# Side-chain replacements in a minibinder against a nitrite transporter

The target is a protein annotated as a nitrite transporter, and the sequence used here may cover just one domain. Its binding site combines a short helix near the N-terminus with strands and loops from much later in the chain.

Target sequence: MFNPDKYLTVRWQMGGRVYPILDCYGLVHEVRKDLGLPEWPLFEAVTKDGRQMADFCEEYRKQIKQCQPSPGAVAACYNGGLIGHLAVVVEIGGELMAAESNPKRNITFMPMARFERRFQKVEYYQ

The starting minibinder has 64 residues, forming an opening loop and three helices: NLELPEVNDNPEPKEDFYENMESFGGREAVEKRLAATTDPEIRRSLQRALALLDRYEERERRAQ

Here is the predicted structure of the unmutated complex.
């Protein structure tokens, strides 16, 4: 079961992949690891250009099954035709939440319905 | 990195921390969970959160 207490002091850094310093992708990776889910690629070499990472994610998502929001699912967030953000779906107190590490607020947990309103489209992947 | 800065929510970074702590019941709730938790990783995280609260409160007192 997901425990938010582990993540209360997560701090965002570009390319952060080692808890508790995690960028948006690093958080997704760490949470999925804690849930015992299959590991997504780390993309360490692709962090220099935001478009390169988006292109890489666009290619990778074609290889995995799209799903409904559920604990551990990766939320791919779109502005127009490109993936612009990533978060991971978690369950806290029986409610589905988006867990996100971002440069302005660091760790946040937001109800999925509120989170989805921030974007033109959100797709979920296992 | 897929993050886009213009998607970040308000408020300011220090207020983010207080909001997160309050959503988890604040200092008292964190202290209660720390007392009940035996997992070392979770205990370290909760202890770090309490230490951050102490630092924020100290800064507020000095700013007065």
């Amino acid at each position: 079961m997901f425990n938010p207490d582990k993540y209360l002091t997560v701090r965002w850094q570009m390319g952060g992949r080692v808890y508790p310093i995690l960028d948006c992708y690093g958080l997704v990776h760490e949470v999925r690891k804690d849930l015992g889910l299959p590991e997504w690629p780390l993309f360490e070499a692709v962090t220099k250009d935001g478009r390169q990472m988006a292109d890489f994610c666009e290619e990778y998502r074609k290889q995995i099954k799209q799903c409904q929001p559920s604990p551990g699912a990766v939320a791919a967030c779109y502005n127009g035709g490109l993936i612009g953000h990533l978060a991971v779906v978690v369950e806290i107190g029986g409610e589905l939440m988006a867990a996100e590490s971002n440069p302005k607020r660091n760790i946040t947990f937001m109800p999925m319905a509120r989170f989805e309103r921030r974007f033109q489209k959100v797709e979920y992947y296992q | 990195n897929l993050e886009l800065p213009e998607v970040n929510d308000n408020p300011e970074p220090k207020e983010d921390f207080y909001e997160n702590m309050e959503s988890f019941g604040g200092r008292e709730a964190v202290e209660k969970r720390l007392a009940a938790t035996t997992d070392p990783e979770i205990r370290r995280s909760l202890q770090r959160a309490l230490a951050l609260l102490d630092r924020y409160e100290e800064r507020e007192r000095r700013a007065q």

At the start, binder helix 1 lies against the target's Arg105, Ile107 and Phe109 and reaches Pro4 and Leu8. Helices 2 and 3 meet the target's stretch from Asp5 to Thr9.

All structures and binding outcomes here are predictions, with no measured affinities behind them. Each step is compared with the baseline, the best design up to that point.

## Step 1: L46H

The predicted effect of L46H is negative. The binder's Leu46, in helix 3, rests against the target's Asp5, while the histidine variant cannot be placed reliably on the target. A polar ring may fit this spot less well than an aliphatic chain. Leucine stays.

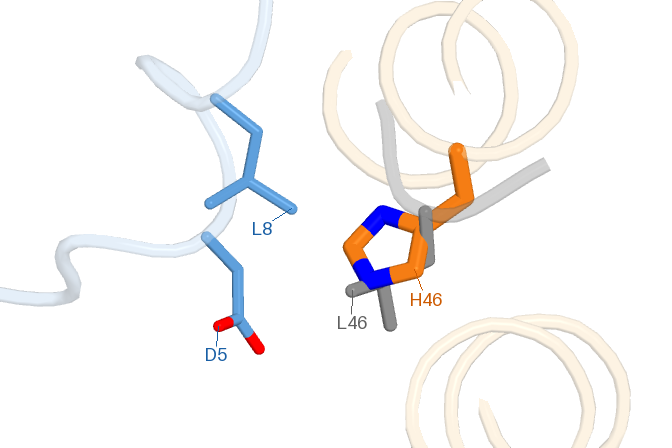
L46H beside target Asp5 and Leu8, with the old side chain in gray, the new one in orange and target residues in blue. Only one of the repeated predictions is pictured each time, with dashes for its possible hydrogen bonds; the text follows the consensus of the predictions, so the two can differ.

## Step 2: N1E/A49S

N1E/A49S is computed to be unfavorable and is dropped. Asn1, in the binder's loop, has no lasting contact, whereas Ala49 in helix 3 sits against the target's Leu8. The variant has no dependable binding geometry. A hydroxyl next to that leucine is a plausible cost, though the pair leaves the cause open.

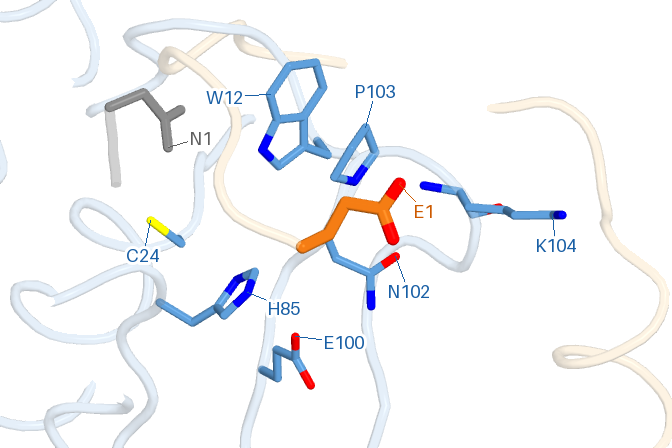
N1E, overlaid on the baseline pose, with target residues including Trp12, Pro103 and Lys104.

## Step 3: D16A/N20Q

D16A/N20Q is expected to help greatly, and it becomes the baseline. Both replacements are in helix 1. Ala16 still touches the target's Arg105 but gives up the aspartate's salt bridge, and Gln20 keeps the asparagine's hydrogen bond to the backbone of target Ile107.

The binder also shifts. Perhaps alanine stabilizes the helix or lets it settle better, but the contacts alone do not explain the gain or show which replacement provides it.

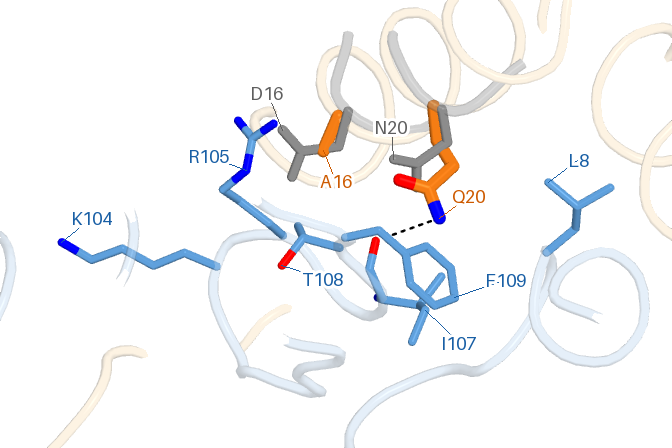
D16A and N20Q with target residues including Arg105, Ile107 and Phe109.

## Step 4: E12N/L46F

For E12N/L46F, the predicted effect is strongly negative, so neither is kept. Glu12 in helix 1 touches the target's Lys104, a contact Asn12 lacks. Phe46 reaches target Leu8 as well as Asp5, but the binder moves: its loop gains contacts while Phe24 leaves target Pro4 and Arg33 stops leaning on Asp5. The larger ring may be wedging the helices out of place.

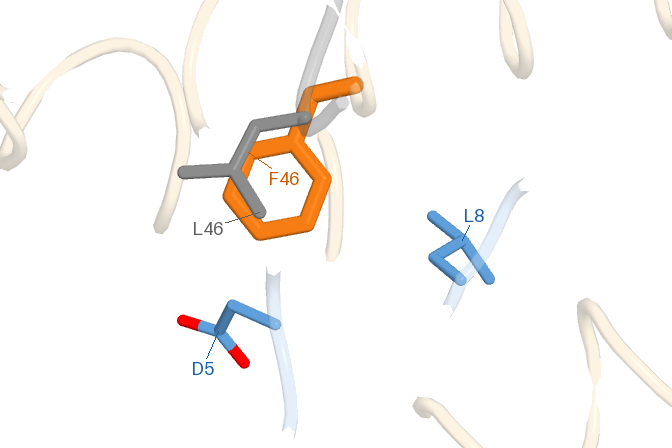
L46F next to target Asp5 and Leu8.

## Step 5: S23L

S23L is computed to be favorable and joins the baseline. Ser23 in helix 1 has no regular partner, but leucine reaches the target's Met97 and Phe109. As the binder adjusts, Glu19 forms a salt bridge with target Arg114, and Gln20 meets Thr108 and hydrogen bonds to the Phe109 backbone. This single replacement earns the credit, probably by covering a hydrophobic patch that serine leaves open.

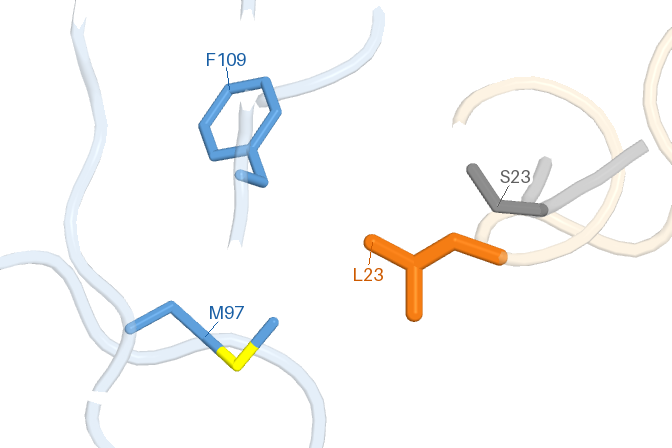
S23L with target Met97 and Phe109.

## Step 6: P13S/R33V

P13S/R33V is expected to hurt badly and is set aside. Pro13 in helix 1 only grazes the target's Lys104 and Asn106, while Arg33 in helix 2 forms a salt bridge with Asp5. No trustworthy complex emerges for the variant. Valine cannot supply that charge pair, a likely cost, although removing proline could also alter helix 1.

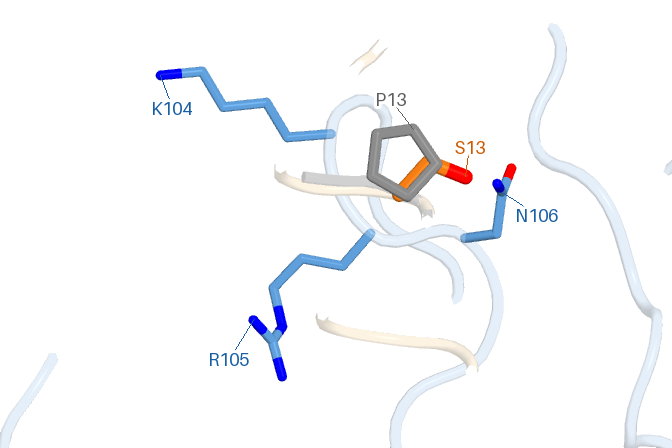
P13S, overlaid on the baseline pose, near target Lys104, Arg105 and Asn106.

## Step 7: S45A

The predicted effect of S45A is roughly neutral, and the baseline keeps serine. Ser45 in helix 3 hydrogen bonds to the backbone of target Asp5 and Lys6. Alanine loses those bonds but stays against Lys6, with a few contacts traded elsewhere. Small size may matter more here than the hydroxyl.

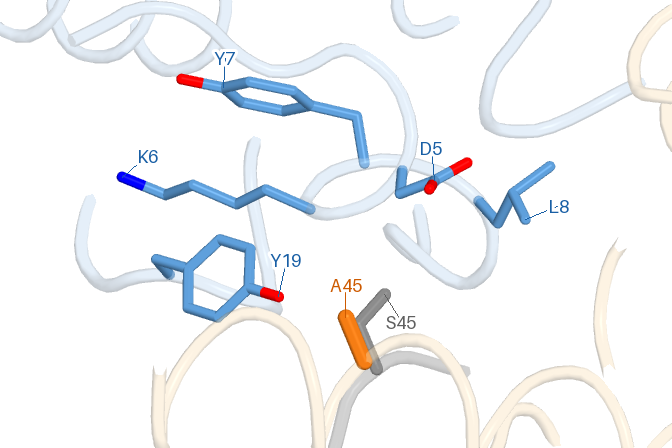
S45A with target residues including Asp5, Lys6 and Tyr19.

## Step 8: A16D/Q20W

A16D/Q20W is computed to be highly unfavorable, leaving the baseline unchanged. Ala16 touches the target's Arg105, and Gln20 lies along Thr108 and Phe109, bonding to the latter's backbone. The variant's placement is uncertain. Tryptophan may be too bulky to stand in for the amide, and restoring Asp16 may undo part of step 3.

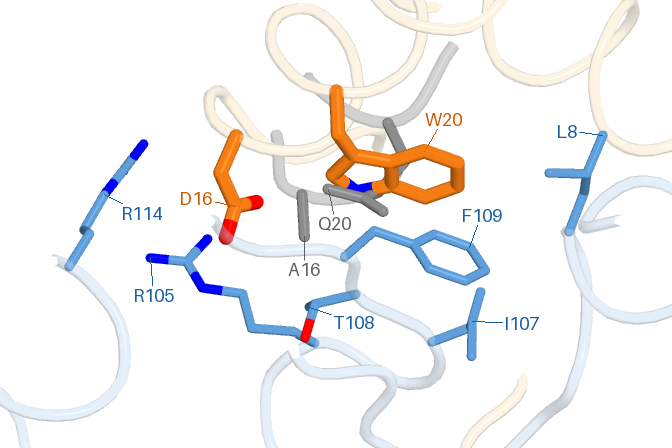
A16D and Q20W with target residues including Arg105, Thr108 and Phe109.

## Step 9: P5D/F17W

P5D/F17W is expected to hurt and is not carried forward. The loop's Pro5 brushes target Arg11, which Asp5 of the variant does not. In helix 1, Phe17 lightly touches target Leu8 and Thr9, while Trp17 grazes only Leu8. The binder moves, and its Asn8 gains hydrogen bonds to the target backbone, so the contacts offer no clear reason for the decline.

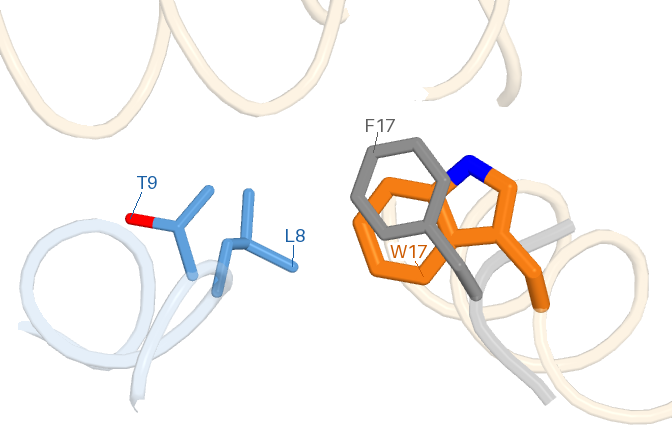
F17W beside target Leu8 and Thr9.

## Step 10: E6Q/I42N

E6Q/I42N has a strongly negative predicted effect and is discarded. Loop position 6 goes from no stable contact to skimming the target's Pro103 and Lys104. In helix 3, Ile42 rests on target Asn3 and Lys6, whereas Asn42 meets Asp5. The repositioned binder loses packing at Glu12, Phe24 and Arg33, suggesting that isoleucine's nonpolar bulk may help seat it.

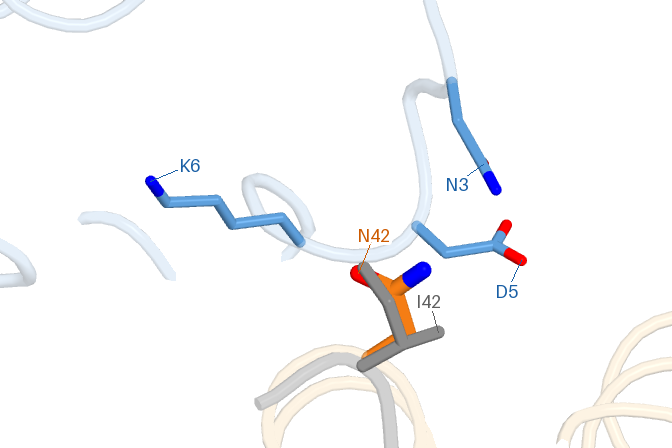
I42N with target Asn3, Asp5 and Lys6.

## Step 11: E3Q/F24Y

E3Q/F24Y is computed to be unfavorable, so the baseline stands. Loop position 3 has no steady partner either way. Phe24 in helix 1 nestles among the target's Pro4, Leu8, Ile92 and Phe109, but tyrosine retains only Leu8 and hydrogen bonds to Asp5. The binder's Leu23 also leaves its patch. Satisfying the new hydroxyl may pull the ring from its hydrophobic surroundings.

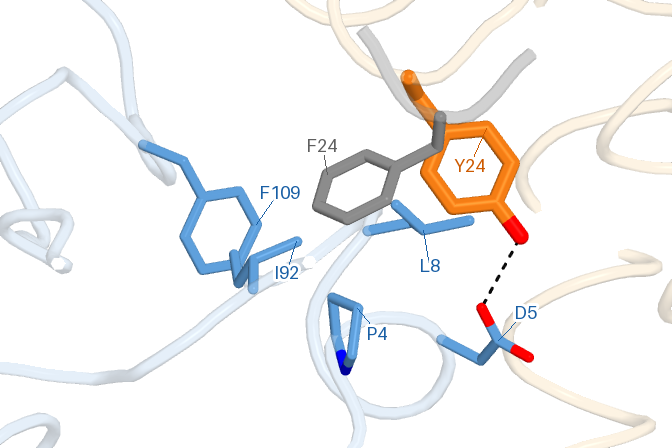
F24Y with target Pro4, Asp5, Leu8, Ile92 and Phe109.

## Step 12: A49L

A49L is expected to hurt, and alanine remains. Leucine keeps the contact with target Leu8 and adds Thr9, but the binder's Ile42 loses touch with target Asn3. A larger side chain may prop helix 3 away from a surface that alanine lets it approach closely.

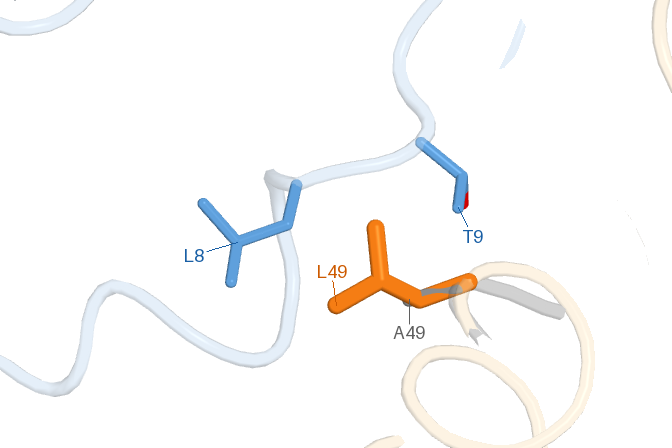
A49L next to target Leu8 and Thr9.

## Step 13: R33A/R48K

With R33A/R48K, the predicted effect is strongly negative, and both arginines stay. Arg33 pairs with the target's Asp5, and Arg48 in helix 3 lies against Thr9. The variant yields no reliable arrangement. As in step 6, losing the Asp5 salt bridge is a reasonable suspect, but again a second replacement could contribute.

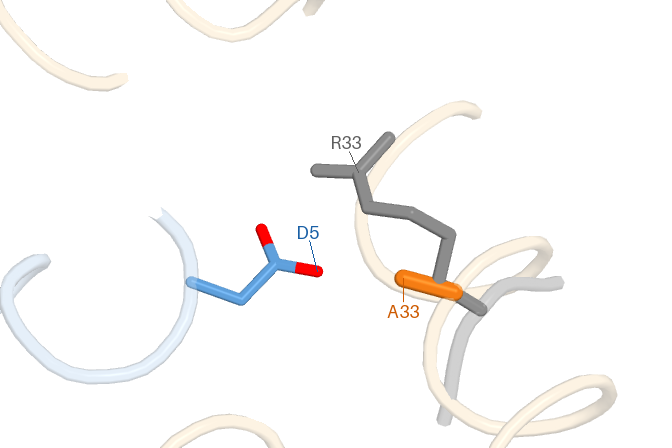
R33A, overlaid on the baseline pose, beside target Asp5.

## Step 14: E3D/Q20N

The predicted effect of E3D/Q20N is positive, and both enter the baseline. Unlike Glu3, Asp3 engages the target's Arg11, through a salt bridge and a backbone hydrogen bond. Asn20 still touches target Phe109 but moves its hydrogen bond to the Ile107 backbone. Binder Phe17 gains target Thr9, while Glu19 loses its bridge to Arg114.

The new loop anchor may explain the gain, though it is not tested alone. Asparagine's return also hints that glutamine is not essential to the benefit in step 3.

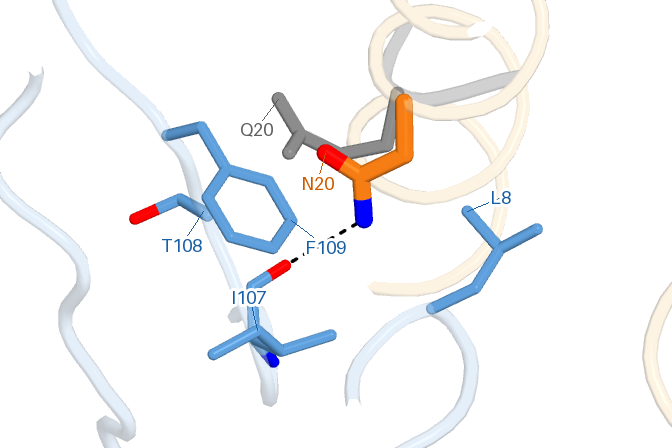
Q20N with target Leu8, Ile107, Thr108 and Phe109.

## Step 15: A16F/I42S

A16F/I42S is computed to be very unfavorable and is dropped. Phe16 extends beyond the target's Arg105 to Thr108 and Met110, while binder Glu19 switches from Arg105 to Arg114. Ser42 trades packing against target Asn3 and Lys6 for a hydrogen bond to Asn3. Crowding at position 16, lost bulk at 42, or both could be responsible.

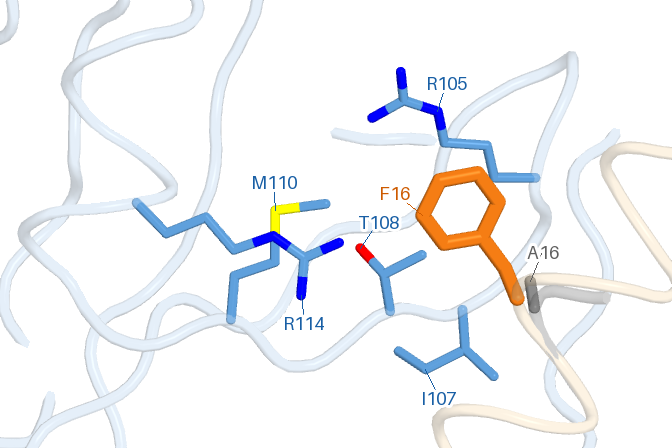
A16F with target residues including Arg105, Thr108 and Met110.

## Step 16: E19D

E19D is expected to make little difference, so glutamate stays. Both acids form a salt bridge from helix 1 to the target's Arg105, whose flexible side chain can probably accommodate the shorter reach.

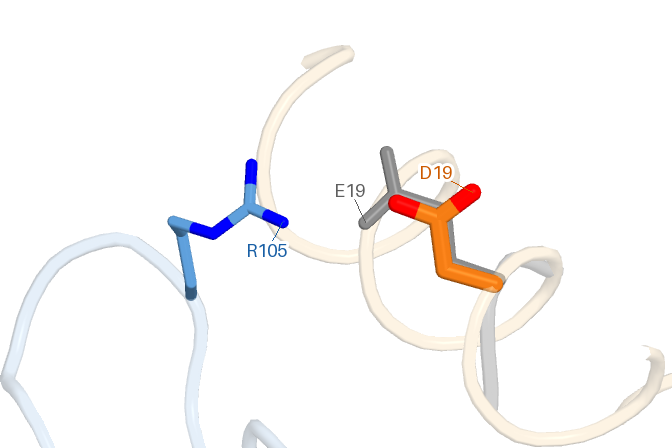
E19D beside target Arg105.

## Step 17: P5E/A49Q

P5E/A49Q is expected to hurt substantially and is not adopted. Pro5 now rests on the target's Arg11, whereas Glu5 merely brushes Lys104. Gln49 keeps target Leu8 and bonds to the Asp5 backbone, but the binder shifts and its Asp3 loses the hydrogen bond to Arg11. Either a disturbed loop or excess bulk at position 49 could account for this.

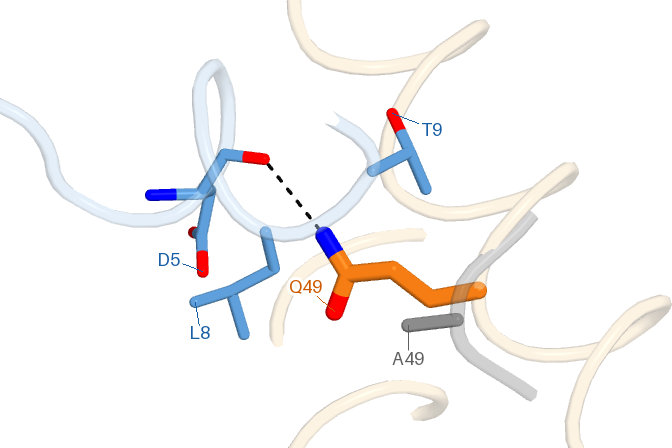
A49Q with target Asp5, Leu8 and Thr9.

## The resulting design: E3D/D16A/S23L

The best design overall is the baseline from step 14, computed to be far more favorable than the start, with a confidently modelled interface. It carries E3D, D16A and S23L, with position 20 back at asparagine.

Final sequence: NLDLPEVNDNPEPKEAFYENMELFGGREAVEKRLAATTDPEIRRSLQRALALLDRYEERERRAQ

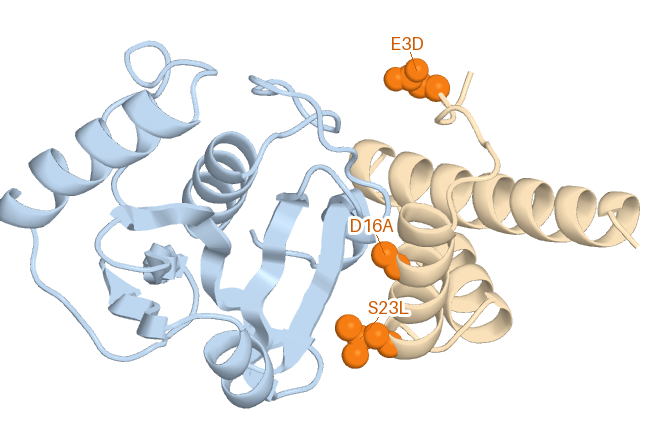
The whole final complex, with the target in pale blue, the binder in pale orange and side chains that differ from the start as orange spheres.

## What this target wants from a binder

The predictions favor a hydrophobic center, with binder Leu23 and Phe24 covering the target's Pro4, Leu8, Ile92, Met97 and Phe109. Beside it, they favor alanine at 16 and an amide at 20 that can reach the target's strand backbone.

Charge pairs surround this center: binder Asp3 with target Arg11, either acid at 19 with Arg105, Arg33 with Asp5, and Glu41, which is never varied, with Lys6. Along helix 3, the preferred pattern is aliphatic side chains at 42 and 46, serine or alanine at 45, and alanine at 49.

Single replacements argue against histidine at 46 and leucine at 49. Paired ones suggest, less directly, avoiding aromatics at 16, 20 and 46, polar residues at 42 and 49, tyrosine at 24, and the loss of Arg33. In these models, an added contact often fails to pay when it disturbs the packing already in place.